# Designing a minibinder for RnmV

The target is RnmV, a TOPRIM-domain 5S rRNA maturation endonuclease from Methanonatronarchaeia.

Target sequence, possibly a single domain: MNQRDIEKAERIEKLLKRLRNENKIVLVEGKNDRKSLKKLNINNEMVLVSENAEPLSTIAEKISRKHNEAIILTDWDPHGDKLSQQLQQVLERYGVTANDVYRRRLKAMLLKEINDVESLHPFYKNLKQNYSWL

Starting binder: SQNHGGLTDEQYWQYMVDMTEFKIRSFKMFLAESIEALKQGAGGEERDWHQYIVREFKQNIKELKVDLKRLKKKLKAVQ

In silico complex, binder last:
Amino acid sequence: MNQRDIEKAERIEKLLKRLRNENKIVLVEGKNDRKSLKKLNINNEMVLVSENAEPLSTIAEKISRKHNEAIILTDWDPHGDKLSQQLQQVLERYGVTANDVYRRRLKAMLLKEINDVESLHPFYKNLKQNYSWL
Amino acid sequence: SQNHGGLTDEQYWQYMVDMTEFKIRSFKMFLAESIEALKQGAGGEERDWHQYIVREFKQNIKELKVDLKRLKKKLKAVQ
Repeated sequence: MNQRDIEKAERIEKLLKRLRNENKIVLVEGKNDRKSLKKLNINNEMVLVSENAEPLSTIAEKISRKHNEAIILTDWDPHGDKLSQQLQQVLERYGVTANDVYRRRLKAMLLKEINDVESLHPFYKNLKQNYSWL
Repeated sequence: SQNHGGLTDEQYWQYMVDMTEFKIRSFKMFLAESIEALKQGAGGEERDWHQYIVREFKQNIKELKVDLKRLKKKLKAVQ
């Protein structure tokens, strides 16, 4: 395990700890993404935007009834990037602040290895096993 | 991978090339943004983040360019 991997692991843990402490609704693509985040002890209210028959504008309107900010956590492949931009537009239309900070930082740290939220828990678990004696 | 998931060999290698190009573009965008932020005097935790990006992403781009060259060769072999 090299120092670059240790630093990355520490930065991911810090980011995930911060996310766990958010009291905000989280938008993910599907149920496997939600499952991955729950295994990381991220238990925010979640909306599954790609497994929802409703248009994104309807999803955003329903969110706006109870929330003034939403965390966007779609995948960071080309489809996920496009979906994130679409979600930002519809959320802003309904006066909901679109928070993509976590997604952008995960993408920056992880895109070389993984490009989706579903893979986050398995990747992080494997990374932590290399430091388990700490 | 041996499993192309129902894709022809050409479709698979084209996808791999496209994904690698996407990664390179993404890392270049992050790198440019972080260089600009440091130039404009980012401080504190933002400075630490941007310094991490600048340090790590030059190497990431270099490694991905080597991969891209190999992948393009594989694609050409099946066209």

All structures and outcomes here are computed predictions, untested by experiment.

## p.Phe22Thr, p.Phe27Tyr, p.Asp48Trp

Do these changes damage the interface?

Prediction: Yes, binding likely suffers badly. On the binder's first helix, Phe22 covers target Trp76, Asp77, Pro78, Asp81 and Leu111, while Phe27 meets target Leu111 and Lys112. On its second, Asp48 pairs with target Arg11. The mutant cannot be placed reliably, leaving the cause unresolved.

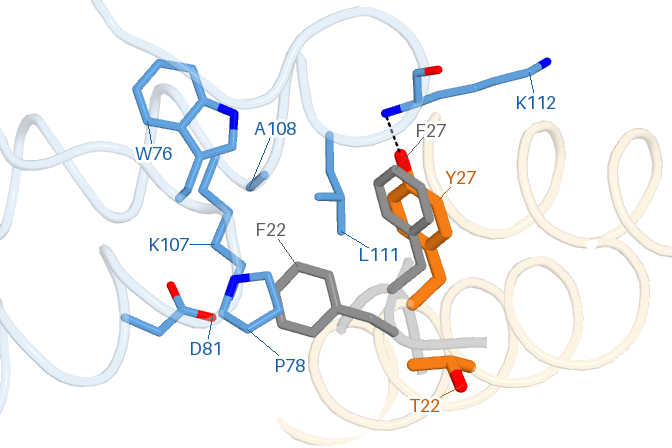
p.Phe22Thr and p.Phe27Tyr near target Trp76, Leu111 and Lys112, with old side chains gray, new ones orange and target residues blue. Each close-up shows one of several predicted models, with close polar atoms joined by dashes; the text goes by what most predictions agree on, which may be fewer bonds.

## p.Trp49Val, p.Glu63Tyr

Is binding gained or reduced?

Prediction: Sharply reduced. On the binder's second helix, Trp49 lies against target Arg105, Ala108 and Met109, and Glu63 pairs with target Lys112. Valine offers less surface and tyrosine no charge, so either could matter, but no dependable pose emerges.

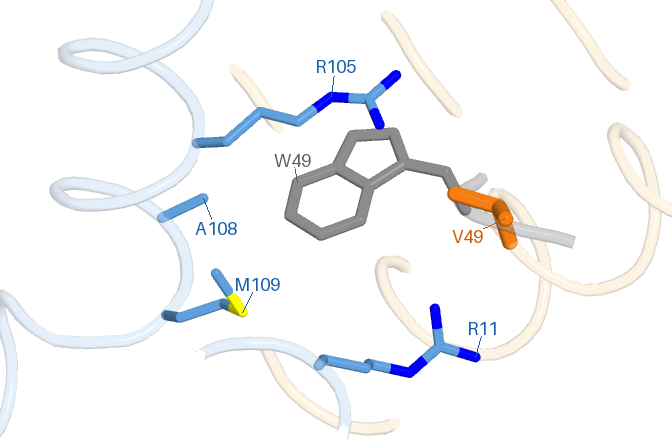
p.Trp49Val, overlaid on the earlier pose, near target Arg105, Ala108 and Met109.

## p.Phe30Trp, p.Asp48Asn, p.Phe57His

Is binding increased, decreased or unchanged?

Prediction: Decreased. The larger ring at binder position 30 trades target Arg104 for Leu111. Binder Asn48 replaces the salt bridge to target Arg11 with a hydrogen bond, while binder His57 still touches target Ala108. Binder Phe22 loses target Asp77, Pro78 and Asp81. No single change can be blamed.

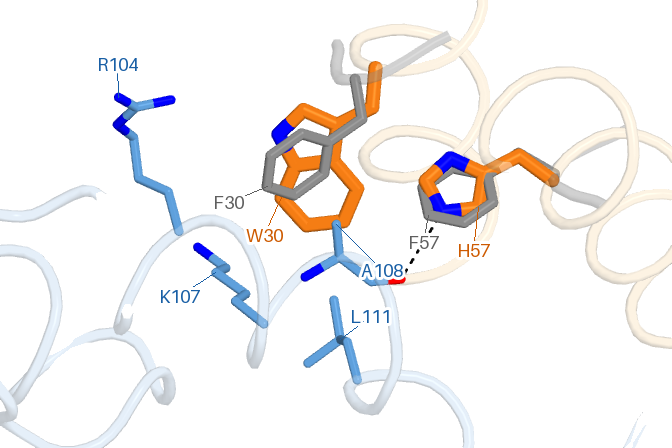
p.Phe30Trp and p.Phe57His near target Arg104, Ala108 and Leu111.

## p.Phe22Val, p.Tyr52Trp, p.Arg55Asn

Does this combination help, hurt or make no difference?

Prediction: It hurts greatly. Binder Val22 loses the whole patch around target Trp76, and binder Asn55 gives up the salt bridge to target Glu7. Binder Trp52, on the second helix, adds target Lys8 and Met109 to Glu7 and Arg11, apparently without compensating.

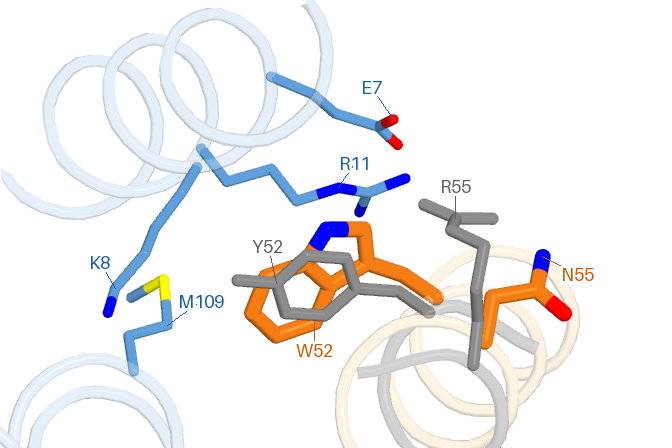
p.Tyr52Trp and p.Arg55Asn near target Glu7, Lys8, Arg11 and Met109.

## p.Lys23Phe, p.Gln59Arg

Would you agree that this mutant binds better than the best design so far?

Prediction: Agreed, it binds better, and both changes carry forward. Binder Phe23 extends the contact with target Leu111 to Lys112. Binder Arg59 rests against target Arg4 despite their like charges, where glutamine only grazed it. Binder Glu45 gains a salt bridge to target Arg105, although binder Phe22 loses some contacts. Added packing may explain the gain.

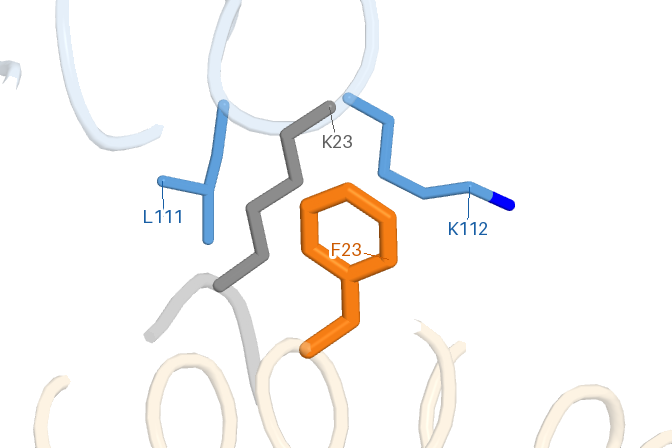
p.Lys23Phe beside target Leu111 and Lys112.

## p.Phe23Met, p.Glu45Gln, p.Glu46Pro

Does this mutant improve binding?

Prediction: No, it is a large regression. Binder Met23 only brushes target Leu111 and Lys112. Binder Glu45 loses its salt bridges to target Arg18 and Arg105, binder Glu46 loses its bridge to the latter, and the pose moves. Proline may also disturb the second helix.

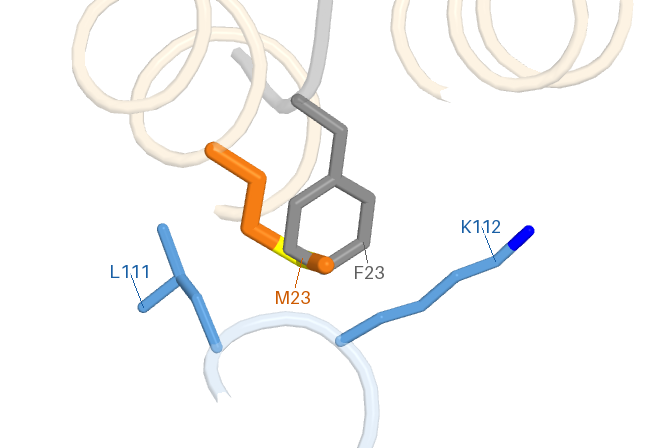
p.Phe23Met beside target Leu111 and Lys112.

## p.Phe23Lys, p.Ser26Asn

Would these changes harm the interface?

Prediction: No, binding likely holds, though neither is kept. Binder Lys23 retains only target Leu111. Binder Asn26, longer than serine, hydrogen-bonds to target Lys107 and packs against it and Leu111. Binder Phe22 recovers contacts while binder Glu45 loses target Arg105, so gains and losses may cancel.

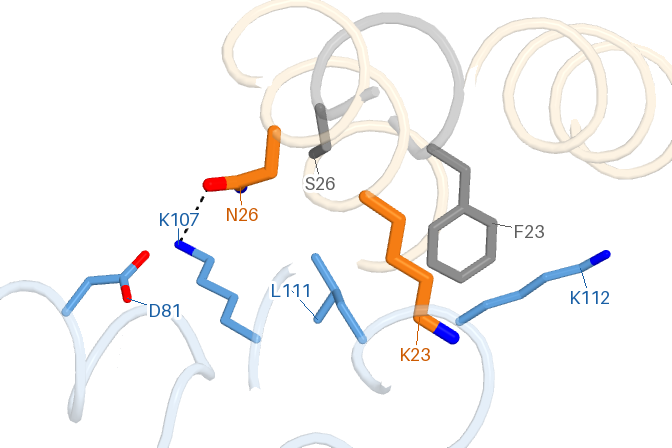
p.Phe23Lys and p.Ser26Asn near target Lys107, Leu111 and Lys112.

## p.Glu45Met, p.Glu56Met

Is binding gained or lost here?

Prediction: Much is lost. Binder Met45 cannot reproduce the salt bridges to target Arg18 and Arg105. Binder Met56 touches target Arg4 but no longer pairs with its charge. Removing acids opposite this basic surface is a plausible cause.

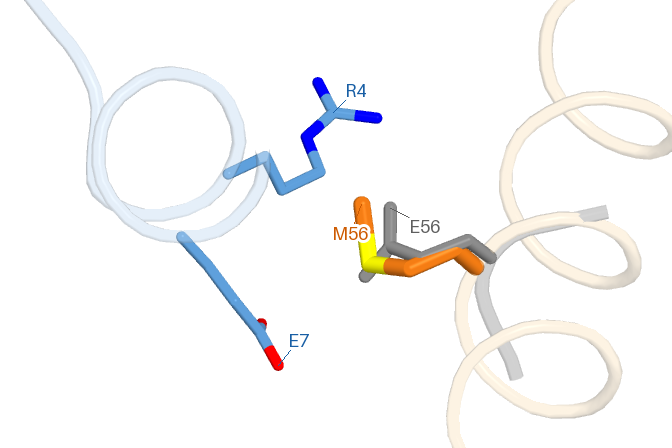
p.Glu56Met near target Arg4 and Glu7.

## p.Phe23Lys, p.Ser26Asn, p.Phe57Ser

Would you class binding as increased, decreased or unchanged?

Prediction: Increased, and all three changes carry forward. Binder Lys23 and Asn26 behave as before, and binder Met19 now reaches target Pro78. Binder Ser57 abandons phenylalanine's contact with target Ala108. Since the other two changes were neutral without it, Ser57 appears responsible in this setting. Its contacts do not explain why; less bulk may let the helices settle better.

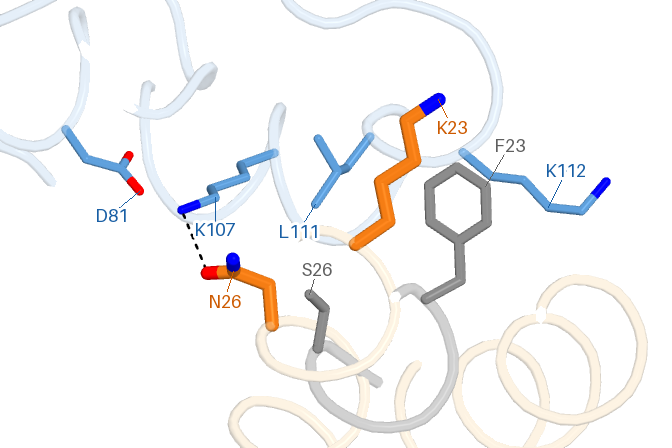
p.Phe23Lys and p.Ser26Asn near target Asp81, Lys107 and Leu111.

## p.Gln14Arg, p.Asn26Ser, p.Arg59Gln

Are these changes helpful, harmful or neutral?

Prediction: Neutral, and they are set aside. Binder position 14 stays clear of the target. Binder Ser26 loses the hydrogen bond to target Lys107, while binder Gln59 meets target Arg4 without charge repulsion. Neither Asn26 nor Arg59 seems essential to the binder.

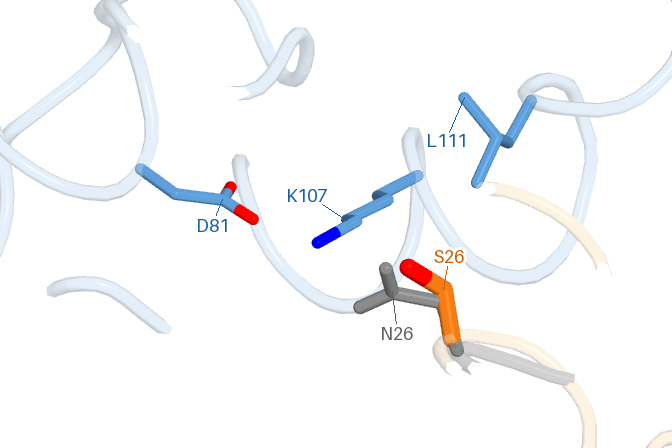
p.Asn26Ser near target Asp81, Lys107 and Leu111.

## p.Phe22Pro, p.Tyr52Asn

Do you agree that this mutant outperforms the best design so far?

Prediction: Disagree; it binds far worse. Binder Pro22 loses the patch around target Trp76 and may distort the first helix. Binder Asn52 keeps target Arg11 but loses Glu7. Each helix sheds an aromatic ring, and either loss could matter.

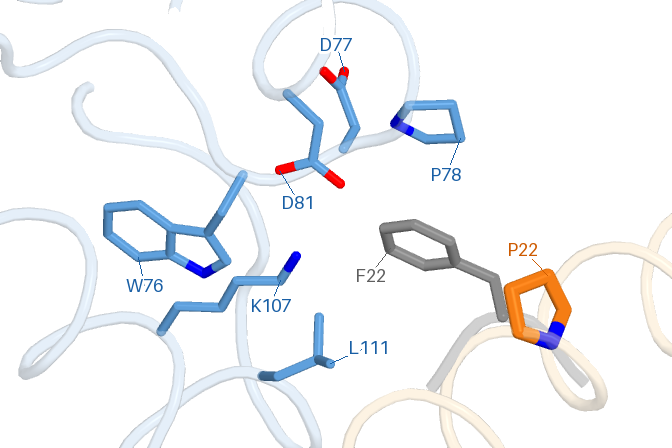
p.Phe22Pro near target Trp76, Pro78 and Leu111.

## p.Asn26Trp, p.Glu33Tyr, p.Glu56Trp

Is this mutant an improvement?

Prediction: No, it is a severe regression, with no trustworthy pose. Binder Asn26, Glu33 and Glu56 make polar contacts with target Lys107, Arg104 and Arg4, respectively. Bulky rings could crowd these sites, and they remove the acids' charges.

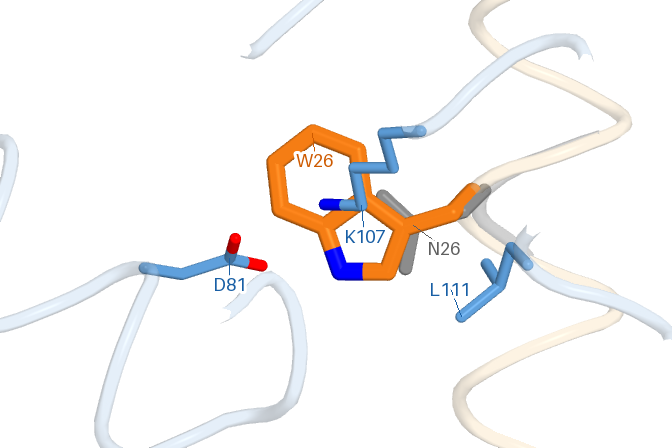
p.Asn26Trp, overlaid on the earlier pose, near target Asp81, Lys107 and Leu111.

## p.Phe22Ala, p.Asp48Glu, p.Tyr52Gln

Do these changes weaken the interface?

Prediction: Yes, binding likely suffers heavily. Binder Glu48 preserves the salt bridge to target Arg11, and binder Gln52 hydrogen-bonds to that arginine while losing target Glu7. Binder Ala22 makes no lasting contact. Polar contacts apparently cannot replace the missing rings.

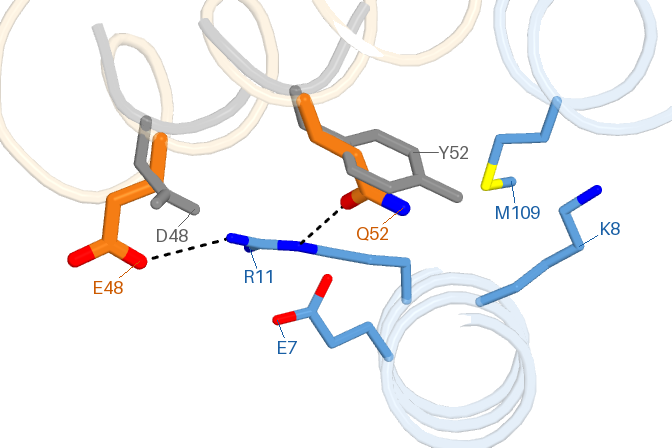
p.Tyr52Gln and p.Asp48Glu near target Glu7 and Arg11.

## p.His4Arg, p.Phe22Trp

Does binding rise or fall?

Prediction: Neither; it is about unchanged, and the mutant is not kept. Binder position 4, in a loop, stays off the interface. Binder Trp22 holds target Asp77, Pro78 and Leu111, exchanging Trp76 and Asp81 for Lys107. A large ring seems able to span a patch that smaller side chains miss.

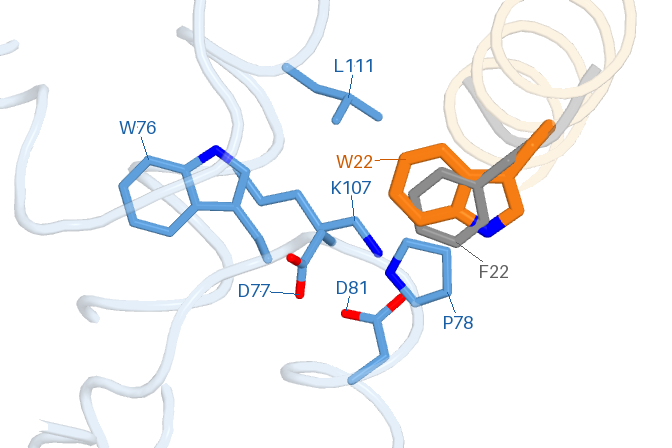
p.Phe22Trp near target Trp76, Pro78, Lys107 and Leu111.

## p.Tyr52Phe, p.Arg59Glu

Is the effect an increase, a decrease or no change?

Prediction: Essentially no change, so the best design so far stands. Binder Phe52 keeps target Glu7 and Arg11 and adds Met109, suggesting that the hydroxyl is dispensable. Binder Glu59 removes the repulsion with target Arg4 but forms no salt bridge to it.

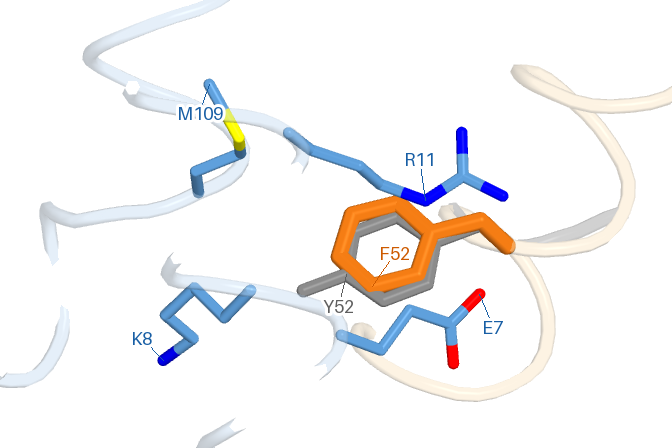
p.Tyr52Phe near target Glu7, Arg11 and Met109.

## p.Lys23Gln, p.Glu56Met

Does this pair help, hurt or leave binding alone?

Prediction: It is neutral and is not adopted. Binder Gln23 still touches target Leu111 and adds a hydrogen bond to its backbone. Binder Met56 leaves target Arg4 for Met109. Its acceptance here suggests that losing binder Glu45 drove the earlier double-methionine decline, though the surrounding sequence differs.

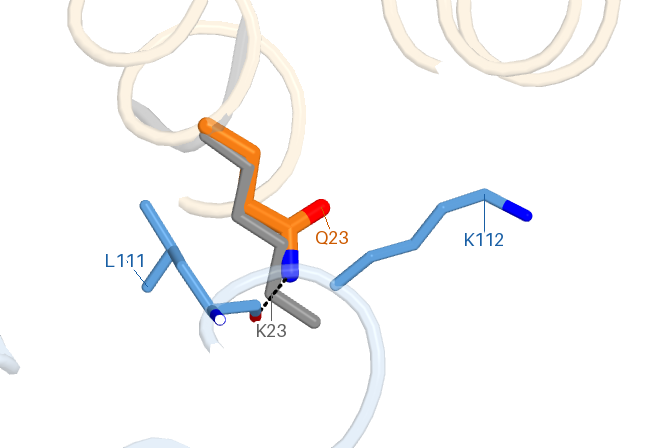
p.Lys23Gln beside target Leu111 and Lys112.

## p.Lys23Glu, p.Tyr52Leu

Would you agree that this mutant beats the best design so far?

Prediction: Disagree; it binds much worse. Binder Glu23 leaves target Leu111 and pairs with Lys107, close to the like-charged Asp81. Binder Leu52 trades target Glu7 for Met109. The binder shifts, and its Phe22 loses target Asp77, Pro78 and Leu111. Repulsion or the lost ring could be responsible.

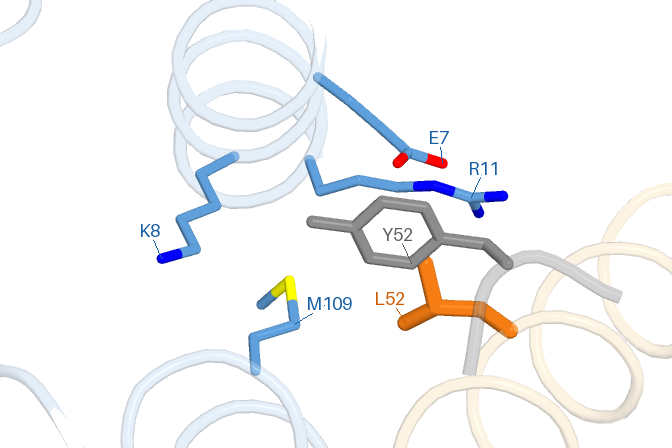
p.Tyr52Leu near target Glu7, Arg11 and Met109.

## p.Arg55Gln, p.Glu63Asp

Does this mutant represent an improvement?

Prediction: No; binding is neither better nor worse, and the changes are dropped. Binder Gln55 loses both attraction to target Glu7 and repulsion from target Arg11, which may offset each other. The shorter binder Asp63 keeps its salt bridge to target Lys112 but loses the one to Arg4.

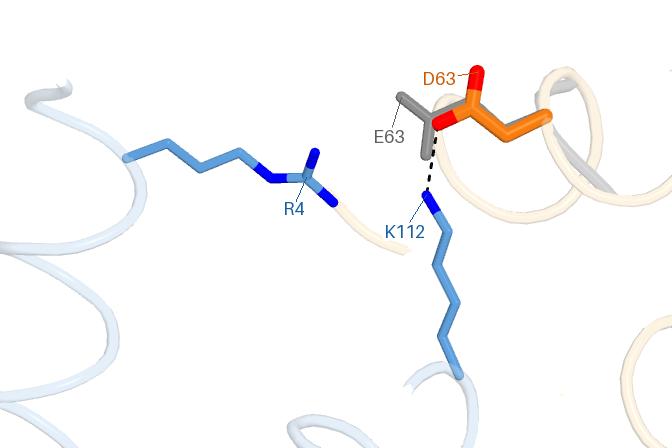
p.Glu63Asp near target Arg4 and Lys112.

## The resulting design

The best design overall carries p.Ser26Asn, p.Phe57Ser and p.Gln59Arg, with its original Lys23 restored. It is predicted to bind far better than the start, through a confidently modelled interface.

Final sequence: SQNHGGLTDEQYWQYMVDMTEFKIRNFKMFLAESIEALKQGAGGEERDWHQYIVRESKRNIKELKVDLKRLKKKLKAVQ

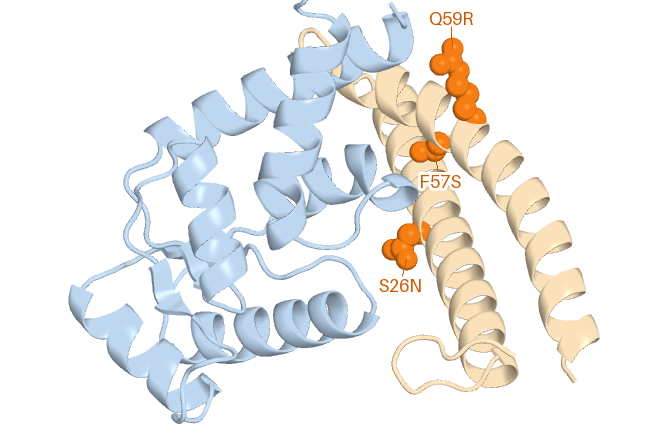
The whole final complex, with the target pale blue, the binder pale orange and side chains that differ from the start as orange spheres.

## What this target wants

The predictions favor aromatic rings on both binder helices: phenylalanine or tryptophan at 22, against target Pro78 and Leu111, and tyrosine or phenylalanine at 52, against target Glu7 and Arg11. Binder Phe27, Phe30 and Trp49 cover the target helix spanning Arg105 to Lys112. Every mutant replacing these three fares worse, though always alongside other changes.

The predictions also favor acids opposite the target's basic side chains: binder Glu33 at target Arg104, Glu45 at Lys14, Glu46 at Arg105, Asp48 at Arg11, and Glu or Asp63 at Lys112. Small Ser57 is preferred to phenylalanine, while binder positions 55, 56 and 59 allow some variety. Binder position 26 accepts asparagine or serine, and 23 accepts lysine, phenylalanine or glutamine.

Judging from combined changes, the predictions argue against small side chains at binder position 22, nonaromatic ones at 52, an acid at 23 near target Asp81, proline in the binding helices, loss of the charge at 45, and several bulky rings replacing polar contacts at once.